# Side-chain changes in a minibinder for an SRPBCC family protein

The binder covered a largely acidic helix and the neighbouring loops of its target, an SRPBCC family protein from Geobacteraceae. This surface mixed small hydrophobic side chains with exposed carboxylates, and the 84-residue minibinder met it with helices 1 and 3. All structures and effects on binding were computed rather than measured.

Target sequence: MLINTFQTLVHAQPATIWKILMDRVENPQNYLHGVESARIVERSAGGVVREMLWEGKRVRERILPEENENRVTHELLEHPIYEGRLITRLVPTSVQNPMAPVDLQIAVELERKSFKVEGLVSTEAELVADIENELQFLKARAEEMERG

Starting binder: NDEELDRFVDDMEDALSKYVDDEETKENIRKFFKAVKKFGKKLDEEAREKFEYSLYTVVFFLVRELVKIKRVFSFKQKKLEENQ

Folding the sequences together gives this model.
């Protein structure tokens, strides 16, 4: 898997979206299909280390929220197939209009350990679908919260 | 070797067939991948690796589209449940 970016326009303020992103860090089971368990195994000033069982696979991530940079970085520490990171960004579409929509982006910077790993195609297709669905769910939830 | 090719091609077939319900289509998939194995075995090592990567790429694209269709249907069902 190479670099790929998924994005959607979200009609909500950055602060509303940020709250949802922080909830996603703590409660990934509410945002990702296939999360069987999740827990934070380390907390520090530099972020958290999260461990999950996702569709039977052990996944560990270092997650660094950087609110001043409108960015959340998920660095894979342990995954059976991939190495790298996923980066969520909030990109305002207007500096002058705070009511303008926000471009919510998930950048995938992952590399396969091998393209011949058994089950790679299904795993990768499900991952891509999960990111696309998660992005739309984040959009829907943020816009609902914004409207009240 | 030929055994590694067979396992790889079987994995590609299994991935595609996982998202197909129609038995006629599954049989056509089986026939196609049988031909893929036969063709791949005629290639030298360098050509075989390029062929395997190309096959992976095509199968991934197809499976991705099938998964999207299934996920869209599942999402709509969850939204309807929220009204109950």
């Amino acid at each position: 898997m190479l670099i790929n970016t998924f994005q959607t326009l979200v009609h909500a303020q950055p602060a509303t979206i940020w709250k949802i992103l922080m909830d996603r860090v703590e409660n990934p089971q509410n945002y990702l299909h296939g999360v069987e368990s999740a827990r934070i195994v380390e907390r520090s000033a530099g972020g958290v280390v999260r461990e999950m069982l996702w569709e039977g696979k052990r996944v560990r991530e270092r997650i660094l929220p950087e609110e001043n940079e409108n960015r959340v970085t998920h660095e894979l520490l342990e995954h059976p197939i991939y190495e790298g990171r996923l980066i969520t960004r909030l990109v305002p579409t207007s500096v002058q209009n705070p009511m303008a929509p926000v471009d919510l982006q998930i950048a995938v910077e992952l590399e396969r350990k091998s393209f011949k790993v058994e089950g790679l195609v299904s795993t990768e297709a499900e991952l891509v679908a999960d990111i696309e669905n998660e992005l739309q769910f984040l959009k829907a939830r943020a816009e609902e919260m914004e409207r009240g | 070797n030929d055994e590694e090719l067979d396992r790889f091609v079987d994995d590609m077939e299994d991935a595609l067939s996982k998202y197909v319900d129609d038995e006629e289509t599954k049989e056509n998939i089986r026939k196609f991948f049988k031909a893929v194995k036969k063709f791949g075995k005629k290639l030298d090592e360098e050509a075989r690796e390029k062929f395997e990567y190309s096959l992976y790429t095509v199968v991934f694209f197809l499976v991705r589209e099938l998964v999207k269709i299934k996920r869209v249907f599942s999402f709509k069902q969850k939204k309807l449940e929220e009204n109950q």

Each variant was compared with the parent sequence, the best design up to that point, which was retained unless stated otherwise. All changes were made in the binder.

Variant 1. Lys18 in helix 1, which grazed target Ser122, was changed to Ser, and Val67 in helix 3, which packed against target Glu126, to Lys. Predicted affinity fell sharply, and no reliable binding pose emerged. A long, charged side chain may have fitted poorly at 67, but the changes were not separated.

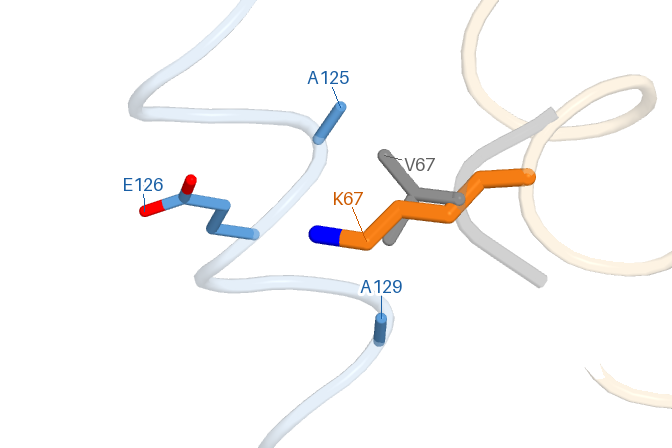
Val67 to Lys near target Ala125, Glu126 and Ala129, with the old side chain gray, the new one orange and target residues blue. Dashes in these pictures mark polar contacts in a single prediction; a bond that most other predictions lack is treated as absent in the text.

Variant 2. Lys68 to Gln replaced a helix 3 residue that formed a salt bridge with target Glu132. Predicted binding was essentially unchanged. Gln68 only brushed target Ala129, Glu132 and Asn133, suggesting that the bridge had contributed little.

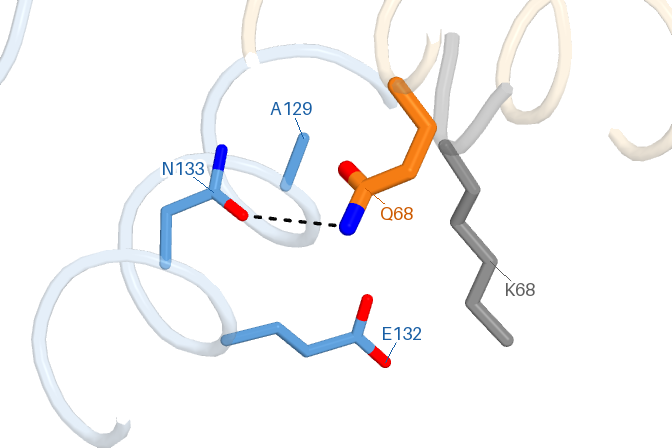
Lys68 to Gln beside target Ala129, Glu132 and Asn133.

Variant 3. Phe8 to Arg and Asp11 to Lys were combined in helix 1. Phe8 had packed on target Phe115 and Lys116, while Asp11 lay against the like-charged target Glu118 and hydrogen-bonded to the Gly119 backbone. The pair was predicted to be roughly neutral. The binder shifted, with Arg8 making no persistent contact, Lys11 resting on Glu118 and Lys18 gaining a salt bridge to target Glu126. Better charge pairing may have offset the lost packing.

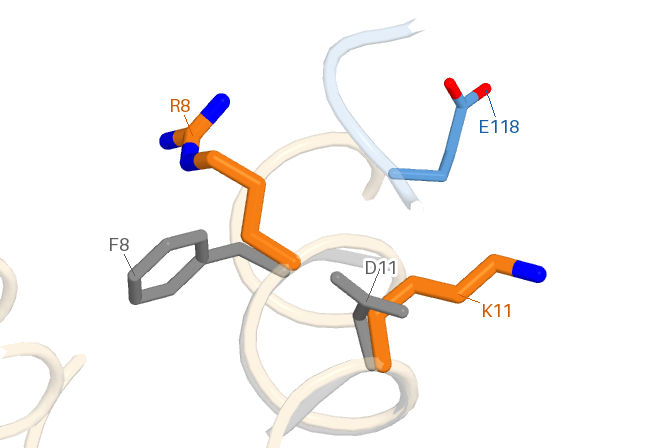
Asp11 to Lys and Phe8 to Arg with target Glu118, the old binder overlaid on the new pose.

Variant 4. Asp11, next to target Glu118 and Gly119, was changed alone to Thr. This was predicted to destabilize the complex and left the pose uncertain. Removing the like charge was evidently not sufficient for a gain.

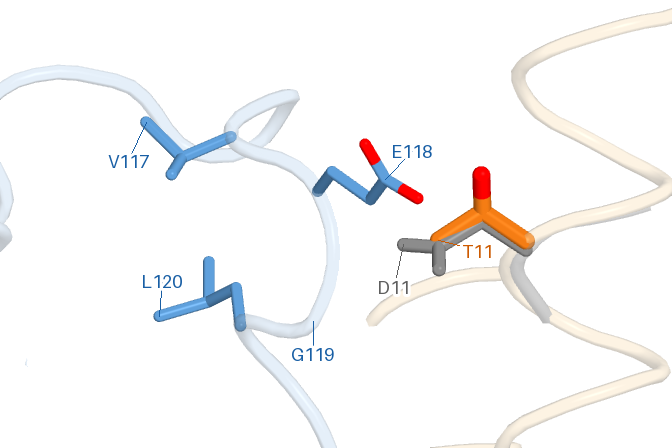
Asp11 to Thr near target Glu118 and Gly119, overlaid on the parent pose.

Variant 5. Val67 to Ile added one carbon to the side chain resting on target Glu126. Predicted binding was greatly reduced, with no dependable pose. The starting interface may have lacked room for even this addition.

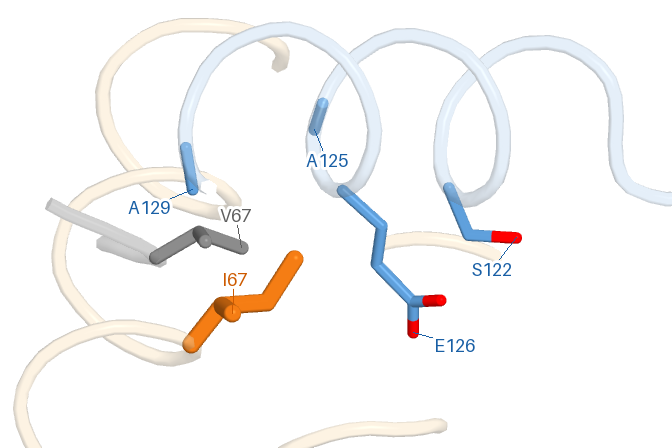
Val67 to Ile among target Ser122, Ala125, Glu126 and Ala129.

Variant 6. Tyr19 to Thr in helix 1 accompanied Arg64 to Phe in helix 3. Tyr19 had hydrogen-bonded to target Glu126, and Arg64 had packed on target Val128 and paired with Glu132. A large drop in affinity was predicted, and the binder could not be placed with confidence. Either the lost ring at 19 or the new one at 64 could have been responsible.

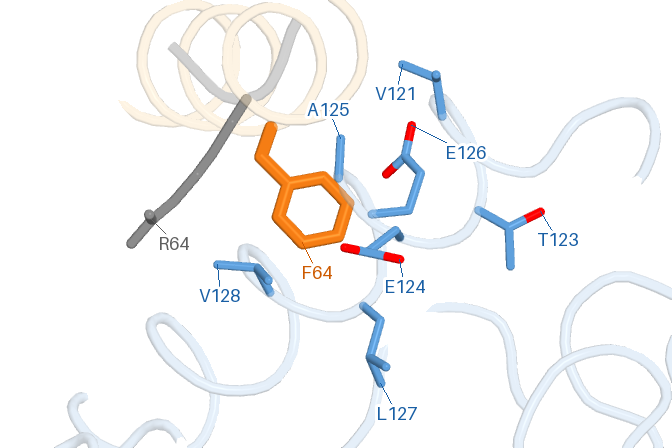
Arg64 to Phe near target Glu124, Ala125 and Val128, overlaid on the parent pose.

Variant 7. Arg71 to Met altered a helix 3 residue that lay on target His33 and formed salt bridges with Glu55, Glu126 and Asp130. The change was predicted to be deleterious and gave no settled pose. Methionine offered length without charge, which probably left the acidic cluster without a partner.

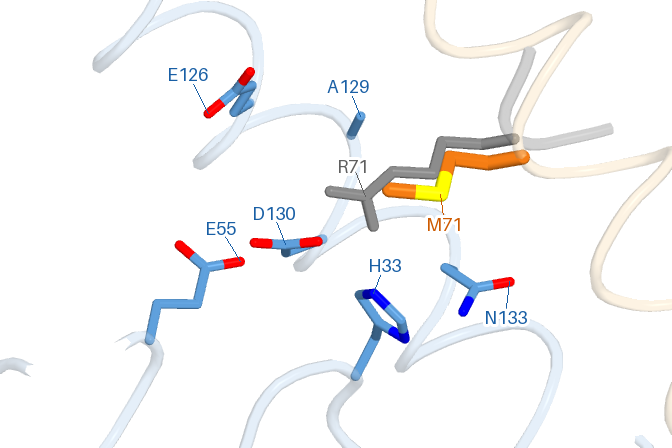
Arg71 to Met facing target His33, Glu55, Glu126 and Asp130.

Variant 8. In helix 3, Val59, in light contact with target Val121, became Tyr, and Val67, on target Glu126, became Leu. Together they were predicted to diminish binding severely, and no convincing complex formed. Both added bulk, so crowding at either site was plausible.

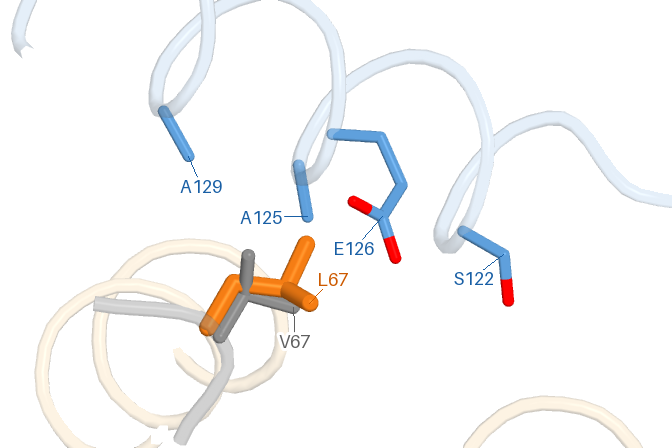
Val67 to Leu near target Ala125, Glu126 and Ala129, overlaid on the parent pose.

Variant 9. Phe60 to Leu and Val63 to Ile reshaped the middle of helix 3. Phe60 had covered target Glu124 and Ala125, and Val63 had met target Val121 and Ala125. Predicted affinity fell steeply, without a trustworthy pose. Hydrophobicity was retained, which suggested that shape mattered at one or both positions.

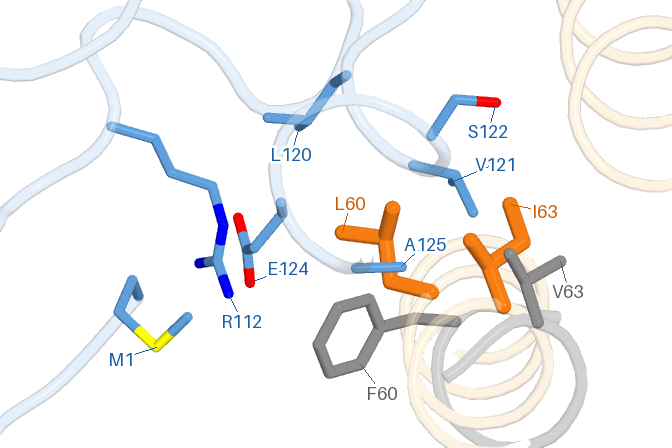
Phe60 to Leu and Val63 to Ile near target Val121, Glu124 and Ala125, overlaid on the parent pose.

Variant 10. Ala15 to Lys lengthened a helix 1 side chain that packed on target Val121. Predicted binding was reduced and the pose was ill defined. A close hydrophobic contact probably accommodated a methyl group better than a long, charged chain.

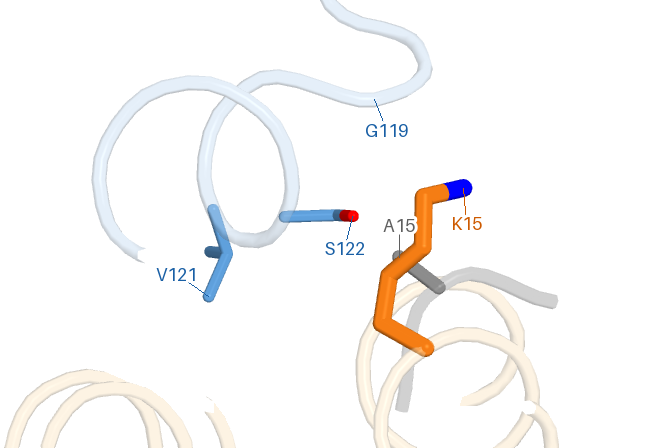
Ala15 to Lys beside target Gly119, Val121 and Ser122.

Variant 11. Tyr56 to Ser and Phe75 to Met were introduced in helix 3. Tyr56 had hydrogen-bonded to target Arg112 and Glu124 and packed on Phe115, Leu120 and Val121, whereas Phe75 had only skimmed target Phe137. The variant was predicted to destabilize the complex and yielded no reliable pose. Serine was presumably too short to replace the tyrosine, although Met75 may also have contributed.

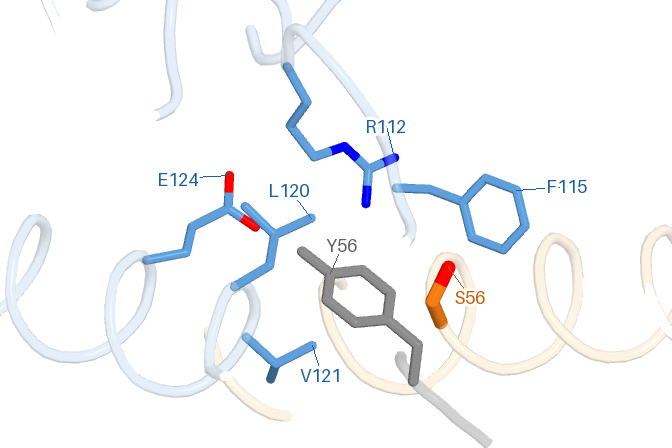
Tyr56 to Ser among target Arg112, Phe115, Leu120, Val121 and Glu124.

Variant 12. Tyr19 to His, at the hydrogen bond to target Glu126, was paired with Tyr56 to Val, at the patch around target Phe115 and Val121. Predicted affinity declined, and the placement remained unresolved. This again suggested a need for a large side chain at 56, but the effect of His19 could not be excluded.

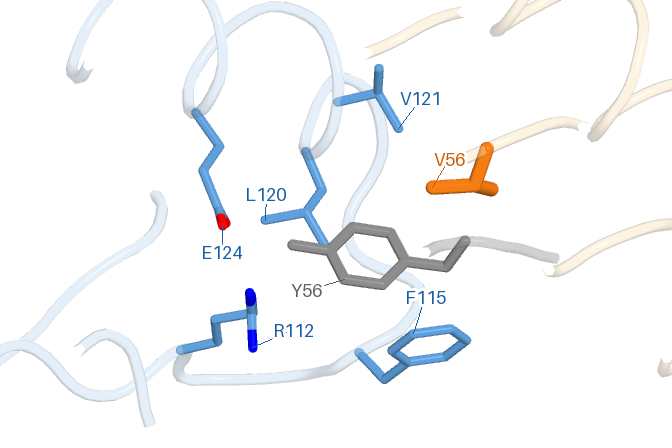
Tyr56 to Val among target Arg112, Phe115, Leu120, Val121 and Glu124.

Variant 13. Arg64, which contacted target Val128 and Glu132, was changed to Trp. This was predicted to diminish binding, and no firm pose resulted. As with Phe, a rigid, uncharged ring may have been ill suited to a site bordering a carboxylate.

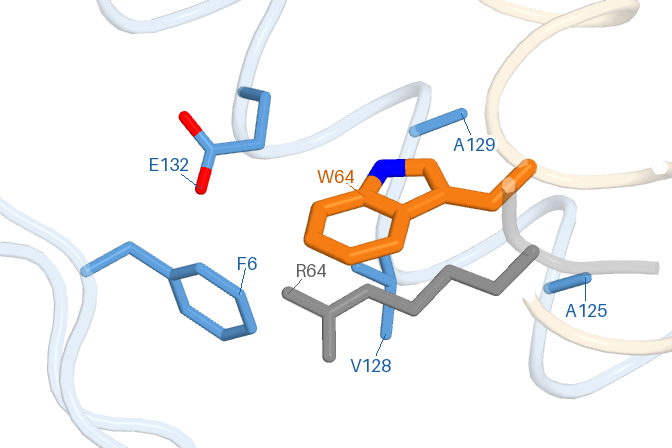
Arg64 to Trp near target Phe6, Val128 and Glu132.

Variant 14. Phe8 to Met replaced the ring lying on target Phe115 and Lys116. The change was predicted to be strongly deleterious, leaving the pose undetermined. Lost aromatic packing was an incomplete explanation, because Arg8 had been tolerated alongside Lys11.

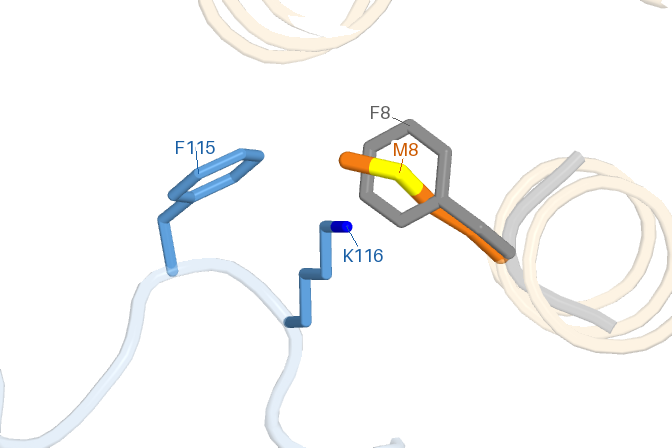
Phe8 to Met beside target Phe115 and Lys116, overlaid on the parent pose.

Variant 15. Arg64 to Lys kept the positive charge of the residue that packed on target Val128 and bridged to Glu132. Predicted binding was improved, and this became the parent sequence. Lys64 lacked the salt bridge and only lightly touched target Ala125 and Val128, so its contacts did not explain the gain. Its slimmer tip may have fitted more easily.

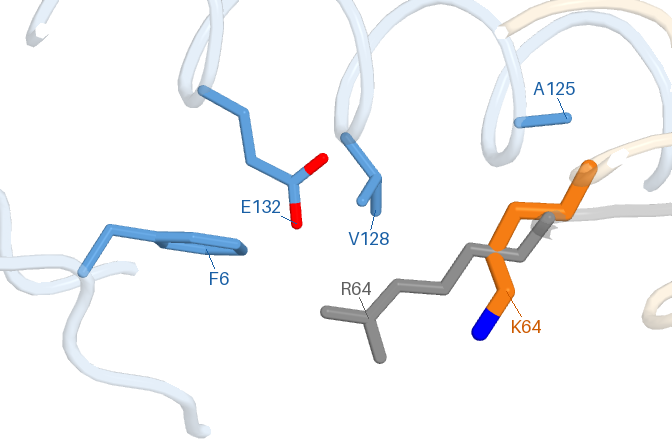
Arg64 to Lys near target Ala125, Val128 and Glu132.

Variant 16. Val67 to Ile was tested in the Lys64 parent, where the valine packed on target Ala125 and Glu126. Predicted affinity fell. Ile67 met the same two residues and binder Phe-like packing of the Tyr19 ring against Glu126 appeared, so no lost contact accounted for the result. Space may still have been limiting.

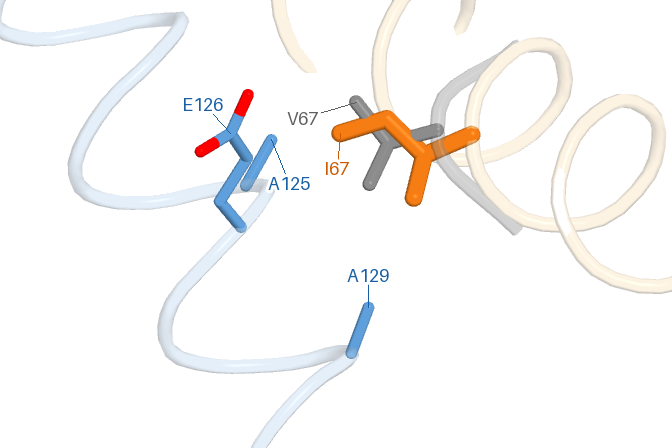
Val67 to Ile with target Ala125, Glu126 and Ala129.

Variant 17. Tyr19 to Phe was combined with Val63 to Ala. Tyr19 had packed on target Ser122 and hydrogen-bonded to Glu126, and Val63 had rested on target Val121. The pair was predicted to boost binding, and both changes were carried forward. Phe19 packed on Ser122 and Glu126, while Ala63 just reached target Ala125. The binder shifted, so that Phe60 gained target Val128 and Lys64 gained Ala129 and Glu132. Phe8 left target Phe115 and Lys116, and Asp11 moved away from Glu118. Trimming the side chains may have let the helices seat better, but neither change was isolated.

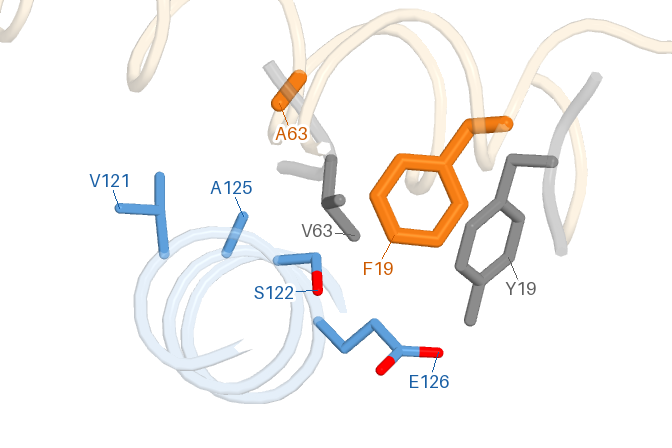
Tyr19 to Phe and Val63 to Ala near target Val121, Ser122, Ala125 and Glu126.

Variant 18. Val67 to Ile was made in the new parent, where the valine contacted target Glu126 and Ala129. It was predicted to stabilize the complex and was kept. Ile67 retained both contacts and added target Ala125. The shifted pose, or the smaller Ala63 one helical turn away, had probably made room for the extra carbon.

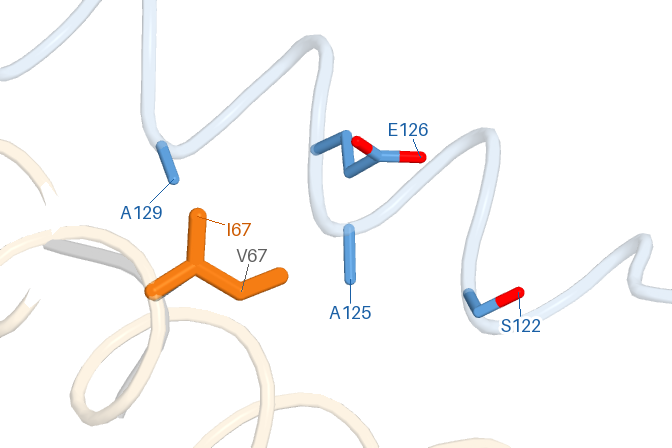
Val67 to Ile among target Ser122, Ala125, Glu126 and Ala129.

Variant 18 was the best design overall, carrying Tyr19 to Phe, Val63 to Ala, Arg64 to Lys and Val67 to Ile. Its interface was modelled with confidence, and its predicted binding was far better than that of the starting binder.

Final binder: NDEELDRFVDDMEDALSKFVDDEETKENIRKFFKAVKKFGKKLDEEAREKFEYSLYTVVFFLAKELIKIKRVFSFKQKKLEENQ

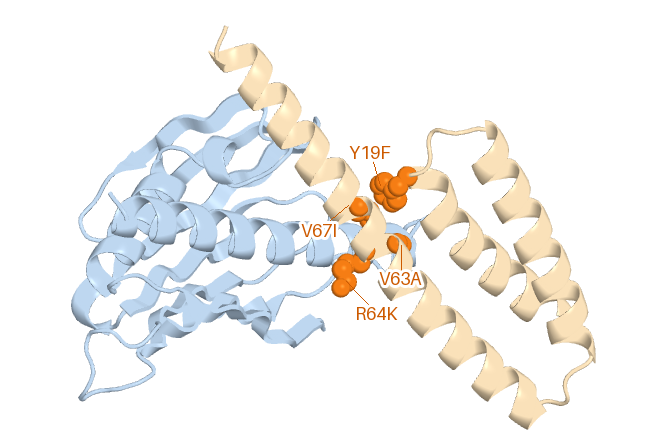
The final complex, with the target pale blue, the binder pale orange and the changed side chains as orange spheres.

The predictions favored close hydrophobic packing along the target helix from Val121 to Ala129. Binder Met12, a small Ala15 and a large Tyr56 gathered around target Val121, Phe19 covered Ser122 and Glu126, and Phe60 lay across Glu124, Ala125 and Val128. Ile suited position 67 only once Phe19 and Ala63 were present. Further along, binder Val72 and Phe75 packed on target Phe137.

Positive side chains were favored opposite the target's acidic residues: Arg71 at the Glu55, Glu126 and Asp130 cluster, and Lys at 64. Both Lys64 and Lys68 paired with target Glu132 in the final model, although Gln had been tolerated at 68 in the starting binder. The predictions argued against lysine at 15, aromatic rings at 64, loss of charge at 71 and, on evidence from paired changes only, small residues at 56. They also disfavored added bulk at 67 unless the surrounding interface had been adjusted to receive it.